# A nanobody interface on a STAS domain

The target is a STAS domain-containing protein from the Telluria group of bacteria, possibly just one domain of it. The site spans one helix, part of another and nearby loops.

Target sequence: MPDTTVSNQLSLKTLTVANATEALAQGLAALRAGQTVFDLGQVETVDSAAVSVMLAWQRAAVQHGIKLELRNLPGQLQSLTKLYGVCTLVSPADLHHH

Starting nanobody: QVQLQESGGGLVQPGGSLRLSCAASGFTLSSYVMSWVRQAPGEGREWVSDIFENSDPKYYADSVKGRFTIARDNVKNTLYLLMDSLKSDDTAVYYCARNDAYSLDIDDFEYWGQGTQVTVSS

Here is the predicted structure of the unmutated complex.
């Protein structure tokens, strides 16, 4: 059934220092709009700022009682979360590092 | 000096339409995320919509999805809220705000307009 809403779903191709503040704000707007699942499978370009953005999304969600799920992290992003030792903080169900 | 001034509110019948305007001065609208927020009598503030830099992403509260459209005119430095299919529940003071806080708490937004009253009488 078509939805009559005009809200954009969160859709990001990059998650880098160049767009970090906009990506943060888009995730917050998506959370305000009721989205609790962010699919990152379309993200093609990342740097270490991506970790900071995902942590900030998760902090905002927790502060407001929202369980935010980040799905389909591309391999580069998974590697960055392992490098910084934060994979359980950004994606507790999917991305554990040993 | 940052200023936001809303206009375009009024009395309208259910099913009617209104366009709200928010004239900005002291800054360039397209450089910021801008928000509409409303407050019904005796209620807390309710976020309505965001528009992002360069107008690409727009986000709406569930209560207004499909009925309201946020827009921006960069030449006039003016933010708009196009409201269709108005209901009595839409009766509120409508504010535009600059979304500087990077927070889910809309009370943290730093710059607000004075508000414009929308009354939907059944």
């Amino acid at each position: 059934m078509p939805d009559t809403t005009v809200s954009n779903q969160l859709s990001l191709k990059t998650l880098t220092v160049a767009n970090a503040t906009e990506a943060l704000a888009q995730g917050l707007a998506a959370l305000r709009a009721g989205q609790t699942v962010f699919d990152l499978g379309q993200v093609e370009t990342v740097d270490s700022a991506a970790v900071s953005v995902m942590l900030a999304w998760q902090r905002a969600a927790v502060q407001h009682g929202i369980k935010l799920e980040l799905r389909n992290l591309p391999g580069q992003l998974q590697s960055l979360t392992k490098l910084y030792g934060v994979c359980t903080l950004v994606s507790p169900a999917d991305l554990h590092h040993h | 000096q940052v200023q936001l001034q809303e206009s375009g509110g009024g009395l309208v019948q259910p099913g009617g339409s209104l366009r709200l305007s928010c004239a900005a001065s002291g800054f360039t609208l397209s450089s910021y995320v801008m928000s509409w927020v409303r407050q019904a009598p005796g209620e807390g503030r309710e976020w309505v919509s965001d528009i992002f830099e360069n107008s690409d992403p727009k986000y709406y509260a569930d209560s207004v999805k499909g009925r309201f459209t946020i827009a921006r005119d960069n030449v006039k430095n003016t933010l708009y809220l196009l409201m269709d299919s108005l209901k009595s529940d839409d009766t509120a003071v409508y504010y535009c705000a600059r979304n500087d806080a990077y927070s889910l708490d809309i009370d943290d937004f730093e710059y607000w307009g004075q508000g414009t009253q929308v009354t939907v009488s059944s």

Every structure and effect described here comes from computational prediction, not measurement. Each mutant is compared with the template, the best design so far, and its mutations are dropped unless it becomes the new template. Residues belong to the nanobody unless identified as the target's.

## CDR2 and CDR3 along the helix

We begin with Phe52→Val/Tyr59→Asp/Ile106→Tyr. In CDR2, Phe52 lies against target Ala25, Gln26 and Ala29, and Tyr59 against target Asn8, Ala29 and Ala30; in CDR3, Ile106 grazes target Arg32. Evaluated for binding, the mutant is predicted to be strongly unfavorable. It has no reliable placement, perhaps because the alanine-rich helix loses much of its nonpolar cover.

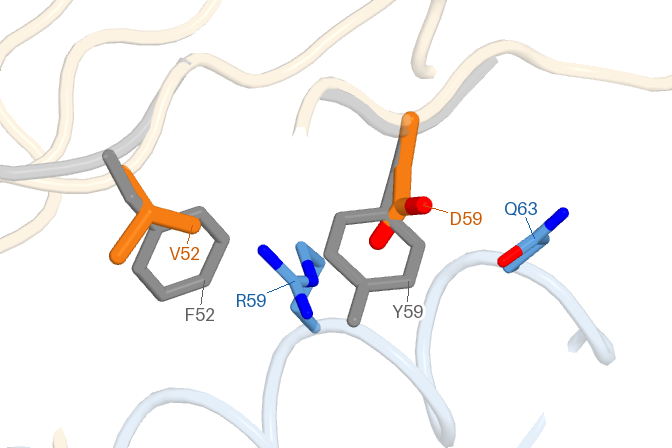
Tyr59→Asp/Phe52→Val near target Arg59 and Gln63, with the template overlaid on the mutant's pose, old side chains gray, new ones orange and target residues blue. Only one of the repeated predictions is pictured each time, with dashes for its possible hydrogen bonds; a bond that most other predictions lack is treated as absent in the text.

Glu53→Asp/Leu104→Thr alters an acid near target Glu22 and a leucine nestled among target Leu28, Leu31, Arg32, Ala60 and His64. As far as predicted binding goes, the pair is highly detrimental. No dependable pose emerges; threonine may be too small and polar for this largely hydrophobic patch.

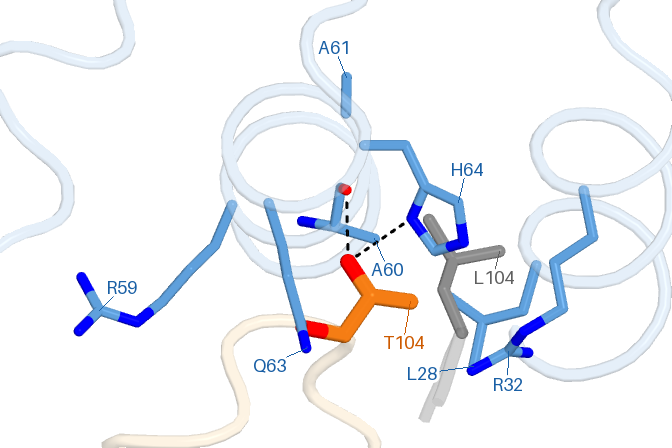
Leu104→Thr with target Leu28, Arg32, Ala60 and His64.

Asp50→Leu/Ser103→Trp changes two partners of target Arg32: Asp50 forms a salt bridge with it, and Ser103 a backbone hydrogen bond. Calculations indicate that the pair strongly disfavors complex formation. The pose is uncertain, plausibly because leucine cannot balance arginine's charge or tryptophan crowds it.

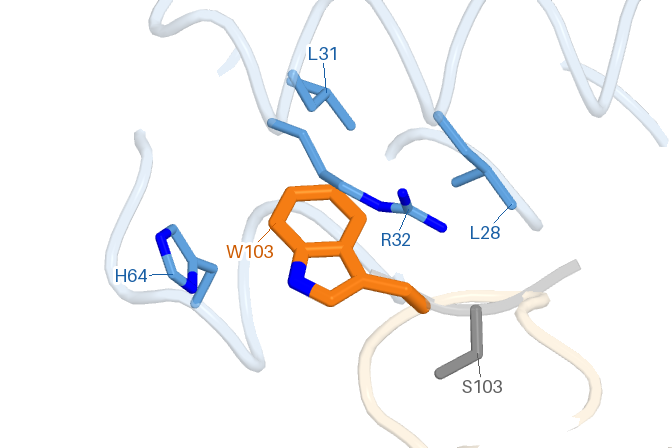
Ser103→Trp with target Leu28, Leu31, Arg32 and His64.

Phe52→Leu/Glu110→Asp replaces the ring over target Ala25, Gln26 and Ala29, plus an acid without steady contacts. The predicted outcome is no real change in binding. Leu52 keeps target Ala25 and Gln26, while Tyr59 gains target Ala33 and Phe109 gains target Arg32. Position 52 apparently does not need an aromatic ring.

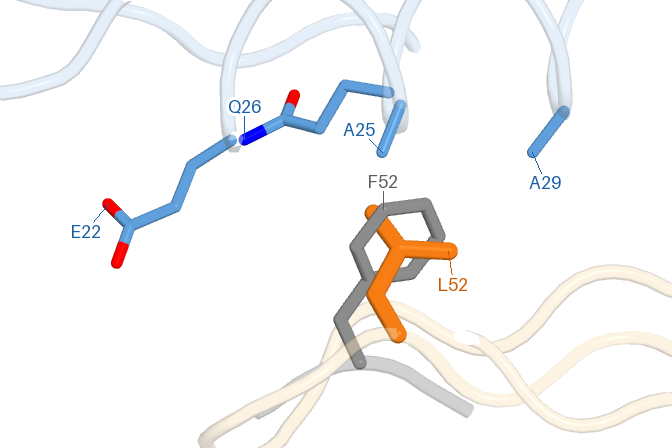
Phe52→Leu with target Glu22, Ala25, Gln26 and Ala29.

Asp50→Ile/Asp105→Glu/Ile106→Val changes the salt-bridging aspartate and two residues that brush target His64 and Arg32, respectively. This mutant is expected to bind far less tightly than the template. Its contacts cannot be trusted, but the lost charge seems a likelier cause than the two conservative mutations.

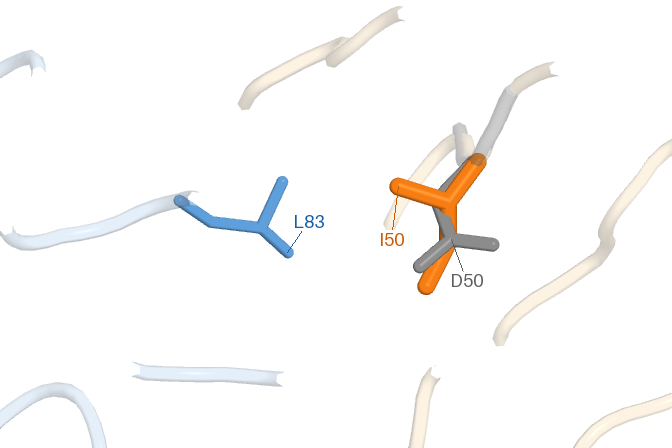
Asp50→Ile near target Leu83, with the template overlaid.

Tyr59→Trp/Ser103→Arg/Leu104→Ile/Asp105→Gly alters the ring beside target Asn8 and the CDR3 stretch facing target Arg32 and His64. Against the template, modelled binding is much weaker. No convincing complex results; Arg103 might repel target Arg32, and branching near the backbone might make Ile104 fit poorly.

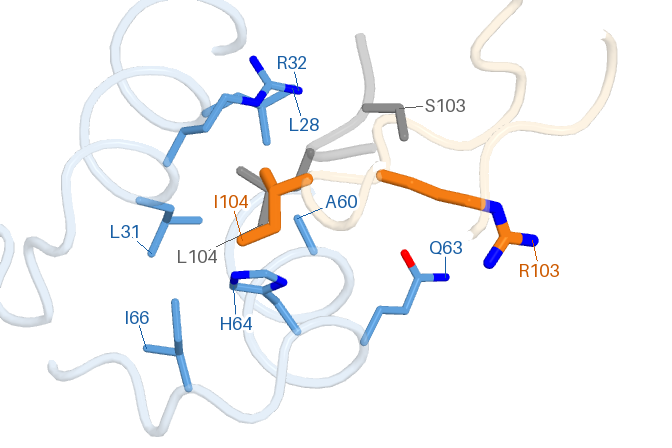
Leu104→Ile/Ser103→Arg with target Leu28, Leu31, Arg32 and His64.

## Around target Asn8 and Arg32

In Asp56→Ser/Tyr59→Arg/Asn99→Tyr/Ile106→Leu, the main contact replaced is Tyr59, on target Asn8, Ala29 and Ala30. Asn99 and Ile106 skim target Arg32, and Asp56 has no steady partner. The computed call on binding is strongly unfavorable. Placement is unreliable, possibly because arginine substitutes poorly for a ring lying over alanines.

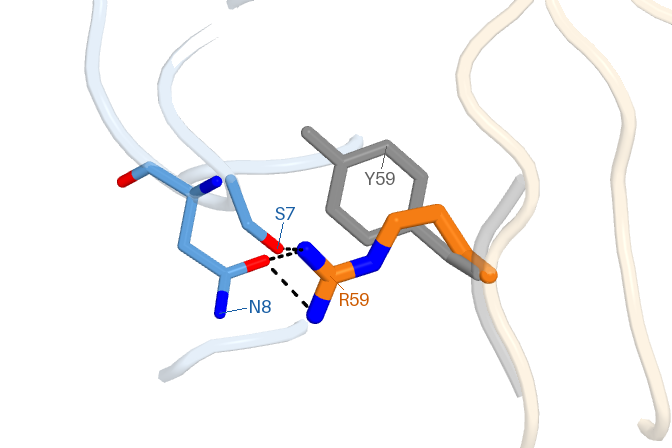
Tyr59→Arg near target Ser7 and Asn8, with the template overlaid.

Lys58→Thr/Ser103→Thr changes residues that make backbone hydrogen bonds with target Asn8 and Arg32, respectively. For predicted binding, the pair is beneficial, and this mutant becomes the template. Thr103 keeps its bond, while Thr58 has no steady contact, so the contacts do not explain the gain.

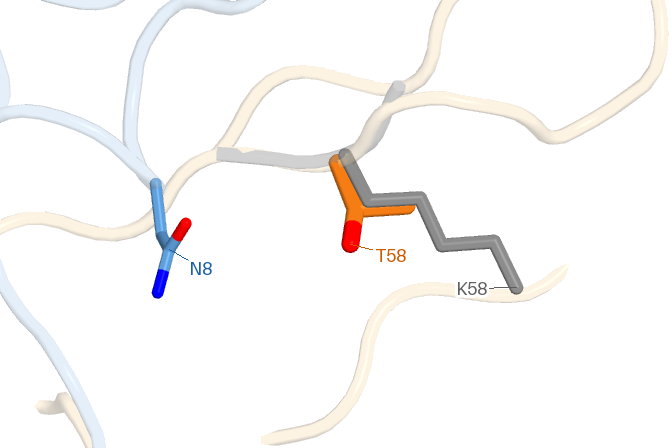
Lys58→Thr with target Asn8.

Asp50→Asn/Pro57→Val/Leu104→Tyr/Asp105→Ile alters the salt bridge, a proline against target Gln26, the leucine between the helices and its neighbor by target His64. Calculations indicate that the set heavily disfavors complex formation. No clear pose is found. Asparagine keeps aspartate's shape without its charge, which may matter, as may tyrosine's bulk.

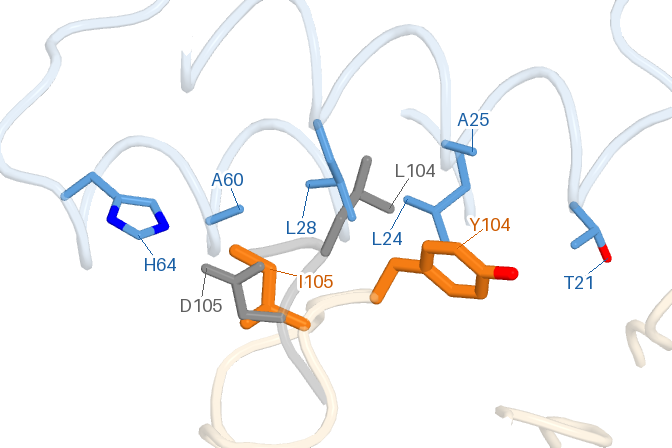
Leu104→Tyr/Asp105→Ile near target Leu24, Leu28, Ala60 and His64, with the template overlaid.

Glu53→Arg/Leu104→His/Asp105→Glu/Phe109→Tyr changes the acid near target Glu22, the same leucine, and light contacts with target His64 and Arg32. The outcome is a large predicted loss of binding. The arrangement is uncertain; any benefit from removing like charges may be outweighed by putting polar histidine on the hydrophobic patch.

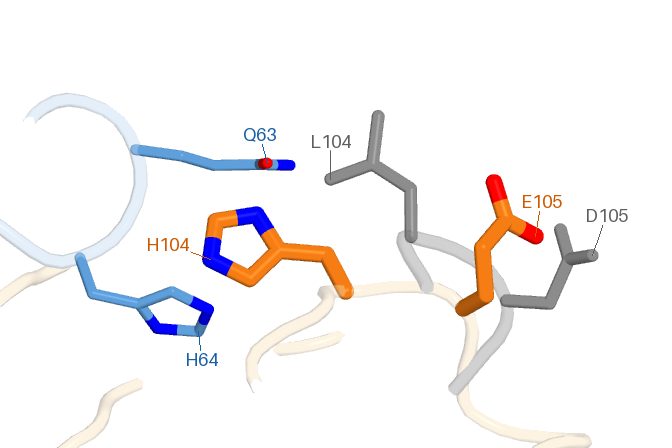
Leu104→His/Asp105→Glu near target Gln63 and His64, with the template overlaid.

Asp50→Thr/Glu53→Asp replaces the acids beside target Arg32 and Glu22. This mutant is predicted to bind much less tightly than the template. It lacks a credible pose, which again suggests that the salt bridge matters, although Asp53 could share the blame.

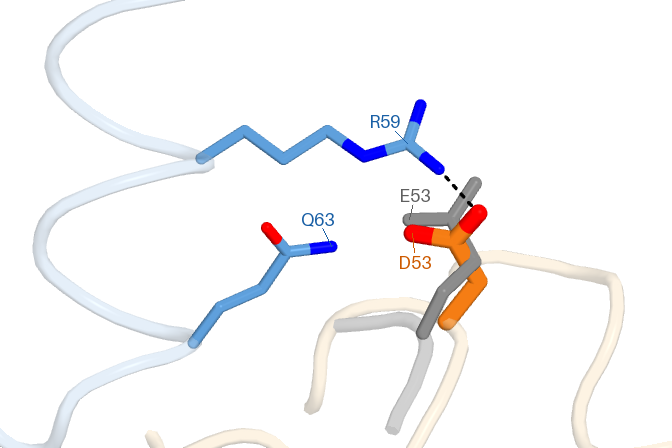
Glu53→Asp near target Arg59 and Gln63, with the template overlaid.

Leu104→Glu/Ile106→Asp puts acids where leucine sits between the helices and isoleucine grazes target Arg32. Compared with the template, expected binding is far weaker. No reliable complex appears; even with arginine nearby, stripping water from a carboxylate on a nonpolar surface is probably costly.

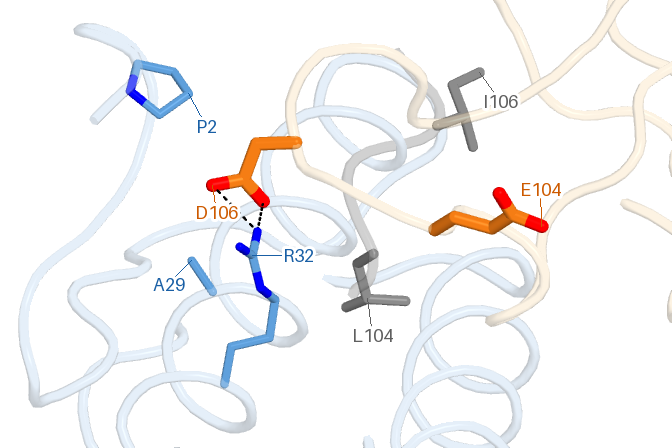
Leu104→Glu/Ile106→Asp near target Pro2, Ala29 and Arg32, with the template overlaid.

Asp50→Gln/Tyr59→Ala/Leu104→Ser changes the salt bridge, the ring over target Ala29 and Ala30, and the leucine between the helices. Evaluated computationally, its effect on binding is strongly unfavorable. The pose is unresolved, presumably because both charge pairing and nonpolar surface are lost.

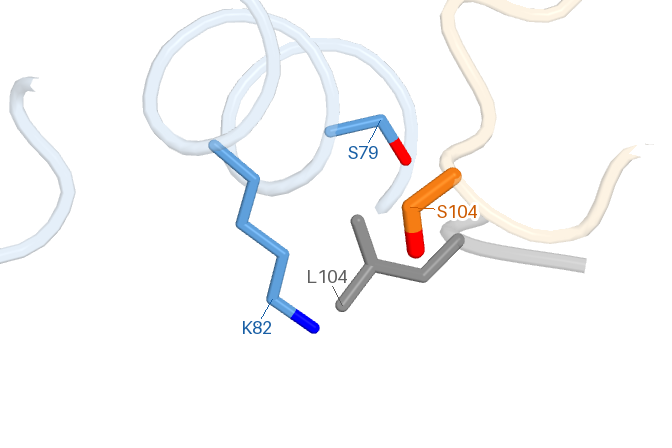
Leu104→Ser near target Ser79 and Lys82, with the template overlaid.

## The helix near target Gln26 and its surroundings

Phe52→Met/Pro57→Ile/Ala101→Gly replaces two residues resting on target Gln26 and an alanine without steady contacts. As far as modelled binding goes, the set is beneficial, and it becomes the template. Met52 lies on target Gln26 and Ala29, Ile57 spans target Asn8 and Gln26, and Gly101 brushes target Leu28. Thr58 now hydrogen-bonds to target Asn8, and Asp50 touches target Ala29. CDR2 may be seated more snugly, though no single mutation can be credited.

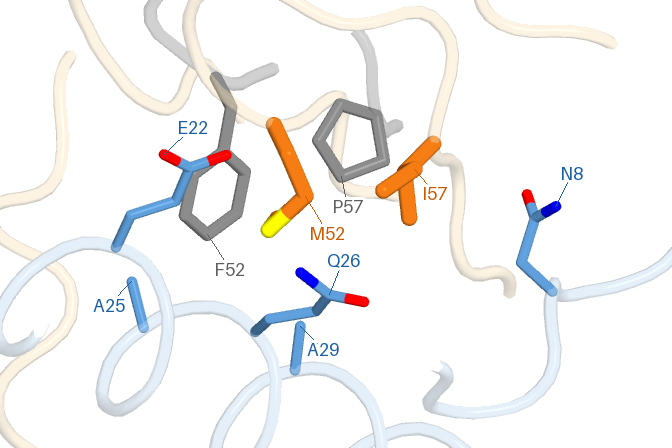
Phe52→Met/Pro57→Ile with target Asn8, Ala25, Gln26 and Ala29.

Next comes Val33→Trp/Glu53→His/Tyr59→Leu/Leu104→Gln. Val33 in CDR1 skims target Ala25, Glu53 touches target Glu22, Tyr59 bridges the target's loop and helix, and Leu104 covers the hydrophobic patch. Calculations indicate that the set strongly disfavors complex formation. No trustworthy pose remains, perhaps reflecting the lost ring and the polar glutamine.

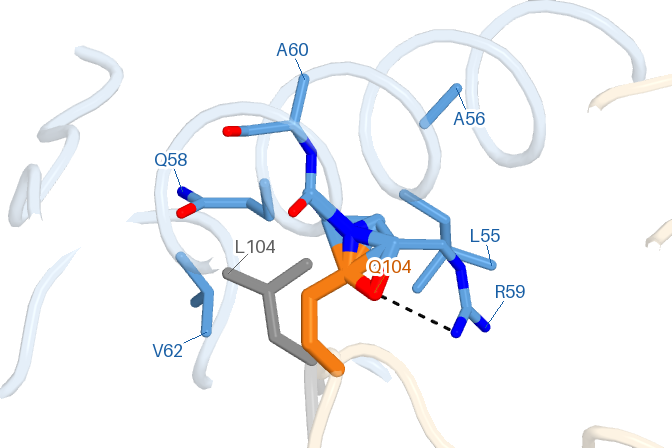
Leu104→Gln near target Leu55, Arg59 and Ala60, with the template overlaid.

Val33→Ile/Ile57→Tyr/Leu104→Trp enlarges the valine near target Ala25, the isoleucine on target Asn8 and Gln26, and the leucine between the helices. The computed outcome is a large loss of binding. Ile33 still only skims, and Tyr57 shifts to hydrogen-bond with target Ser11. Trp104 hydrogen-bonds to target Arg32 and His64 but loses target Leu28 and Ala60. Met52 leaves target Ala29, and Thr58 loses its bonds to target Asn8. The new bonds apparently cannot repay the disturbed fit.

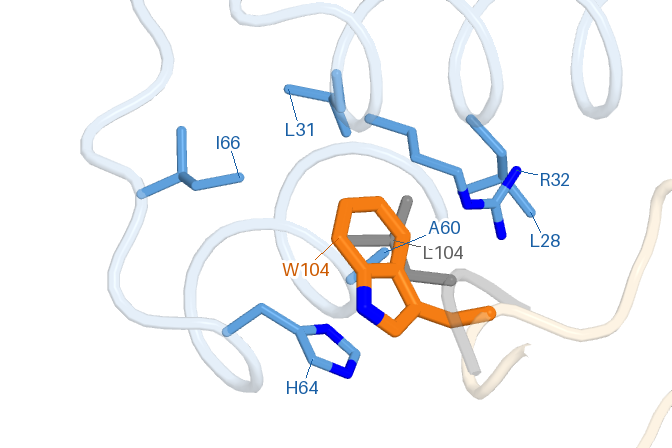
Leu104→Trp with target Leu28, Leu31, Arg32, Ala60 and His64.

In Ser30→Asn/Glu53→Pro/Tyr102→Glu/Glu110→Asp, the outgoing Glu53 adjoins target Glu22 and Tyr102 touches target Thr21 and Leu24; the other two lack steady contacts. This mutant is predicted to bind more tightly than the template, and replaces it. Of the new residues, only Glu102 holds a contact, with target Leu24. Target Arg32 gains a backbone hydrogen bond from Leu104 and packing from Phe109, while Leu104 leaves target Leu28 and Thr58 loses some hydrogen bonding to target Asn8. Relief of repulsion from target Glu22 may contribute, although that pairing also disappears in the neutral Phe52→Leu/Glu110→Asp mutant.

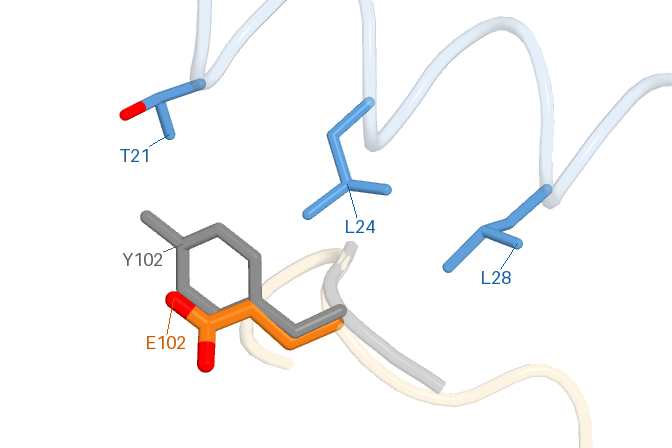
Tyr102→Glu with target Thr21, Leu24 and Leu28.

## The whole interface

The best design overall: QVQLQESGGGLVQPGGSLRLSCAASGFTLNSYVMSWVRQAPGEGREWVSDIMPNSDITYYADSVKGRFTIARDNVKNTLYLLMDSLKSDDTAVYYCARNDGETLDIDDFDYWGQGTQVTVSS

It carries Ser30→Asn/Phe52→Met/Glu53→Pro/Pro57→Ile/Lys58→Thr/Ala101→Gly/Tyr102→Glu/Ser103→Thr/Glu110→Asp. Its predicted binding is far better than the starting nanobody's, with moderate confidence in the modelled interface. The framework also takes part: Trp47 rests on target Arg32 and Ala33, while Tyr60, Gly66 and Thr69 meet the target loop around Thr5.

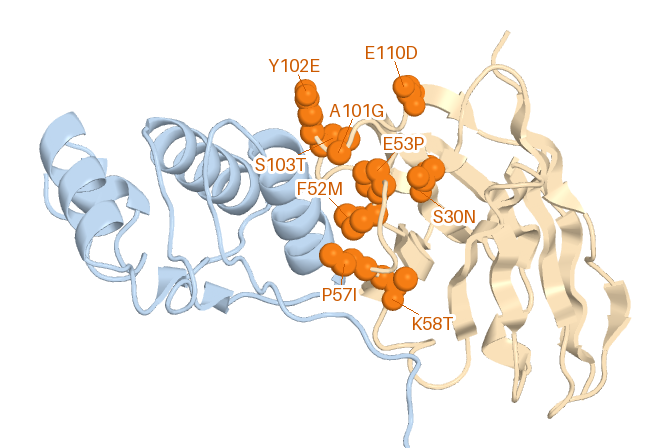
The final complex, with the target pale blue, the nanobody pale orange and side chains that differ from the start as orange spheres.

The predictions favor aspartate at position 50 to pair with target Arg32, leucine at 104 against target Leu31, Ala60 and His64, and tyrosine at 59 across target Asn8 and the helix alanines. Every mutant that replaces one of these fares far worse, although always alongside other mutations, so their individual importance remains an inference.

Around them, the predictions favor a fairly long nonpolar side chain at 52, isoleucine at 57, threonine at 58 and 103, and possibly no acid at 53. They argue against neutralizing position 50, replacing Tyr59, putting a large residue at 103, or making 104 polar, charged or bulkier.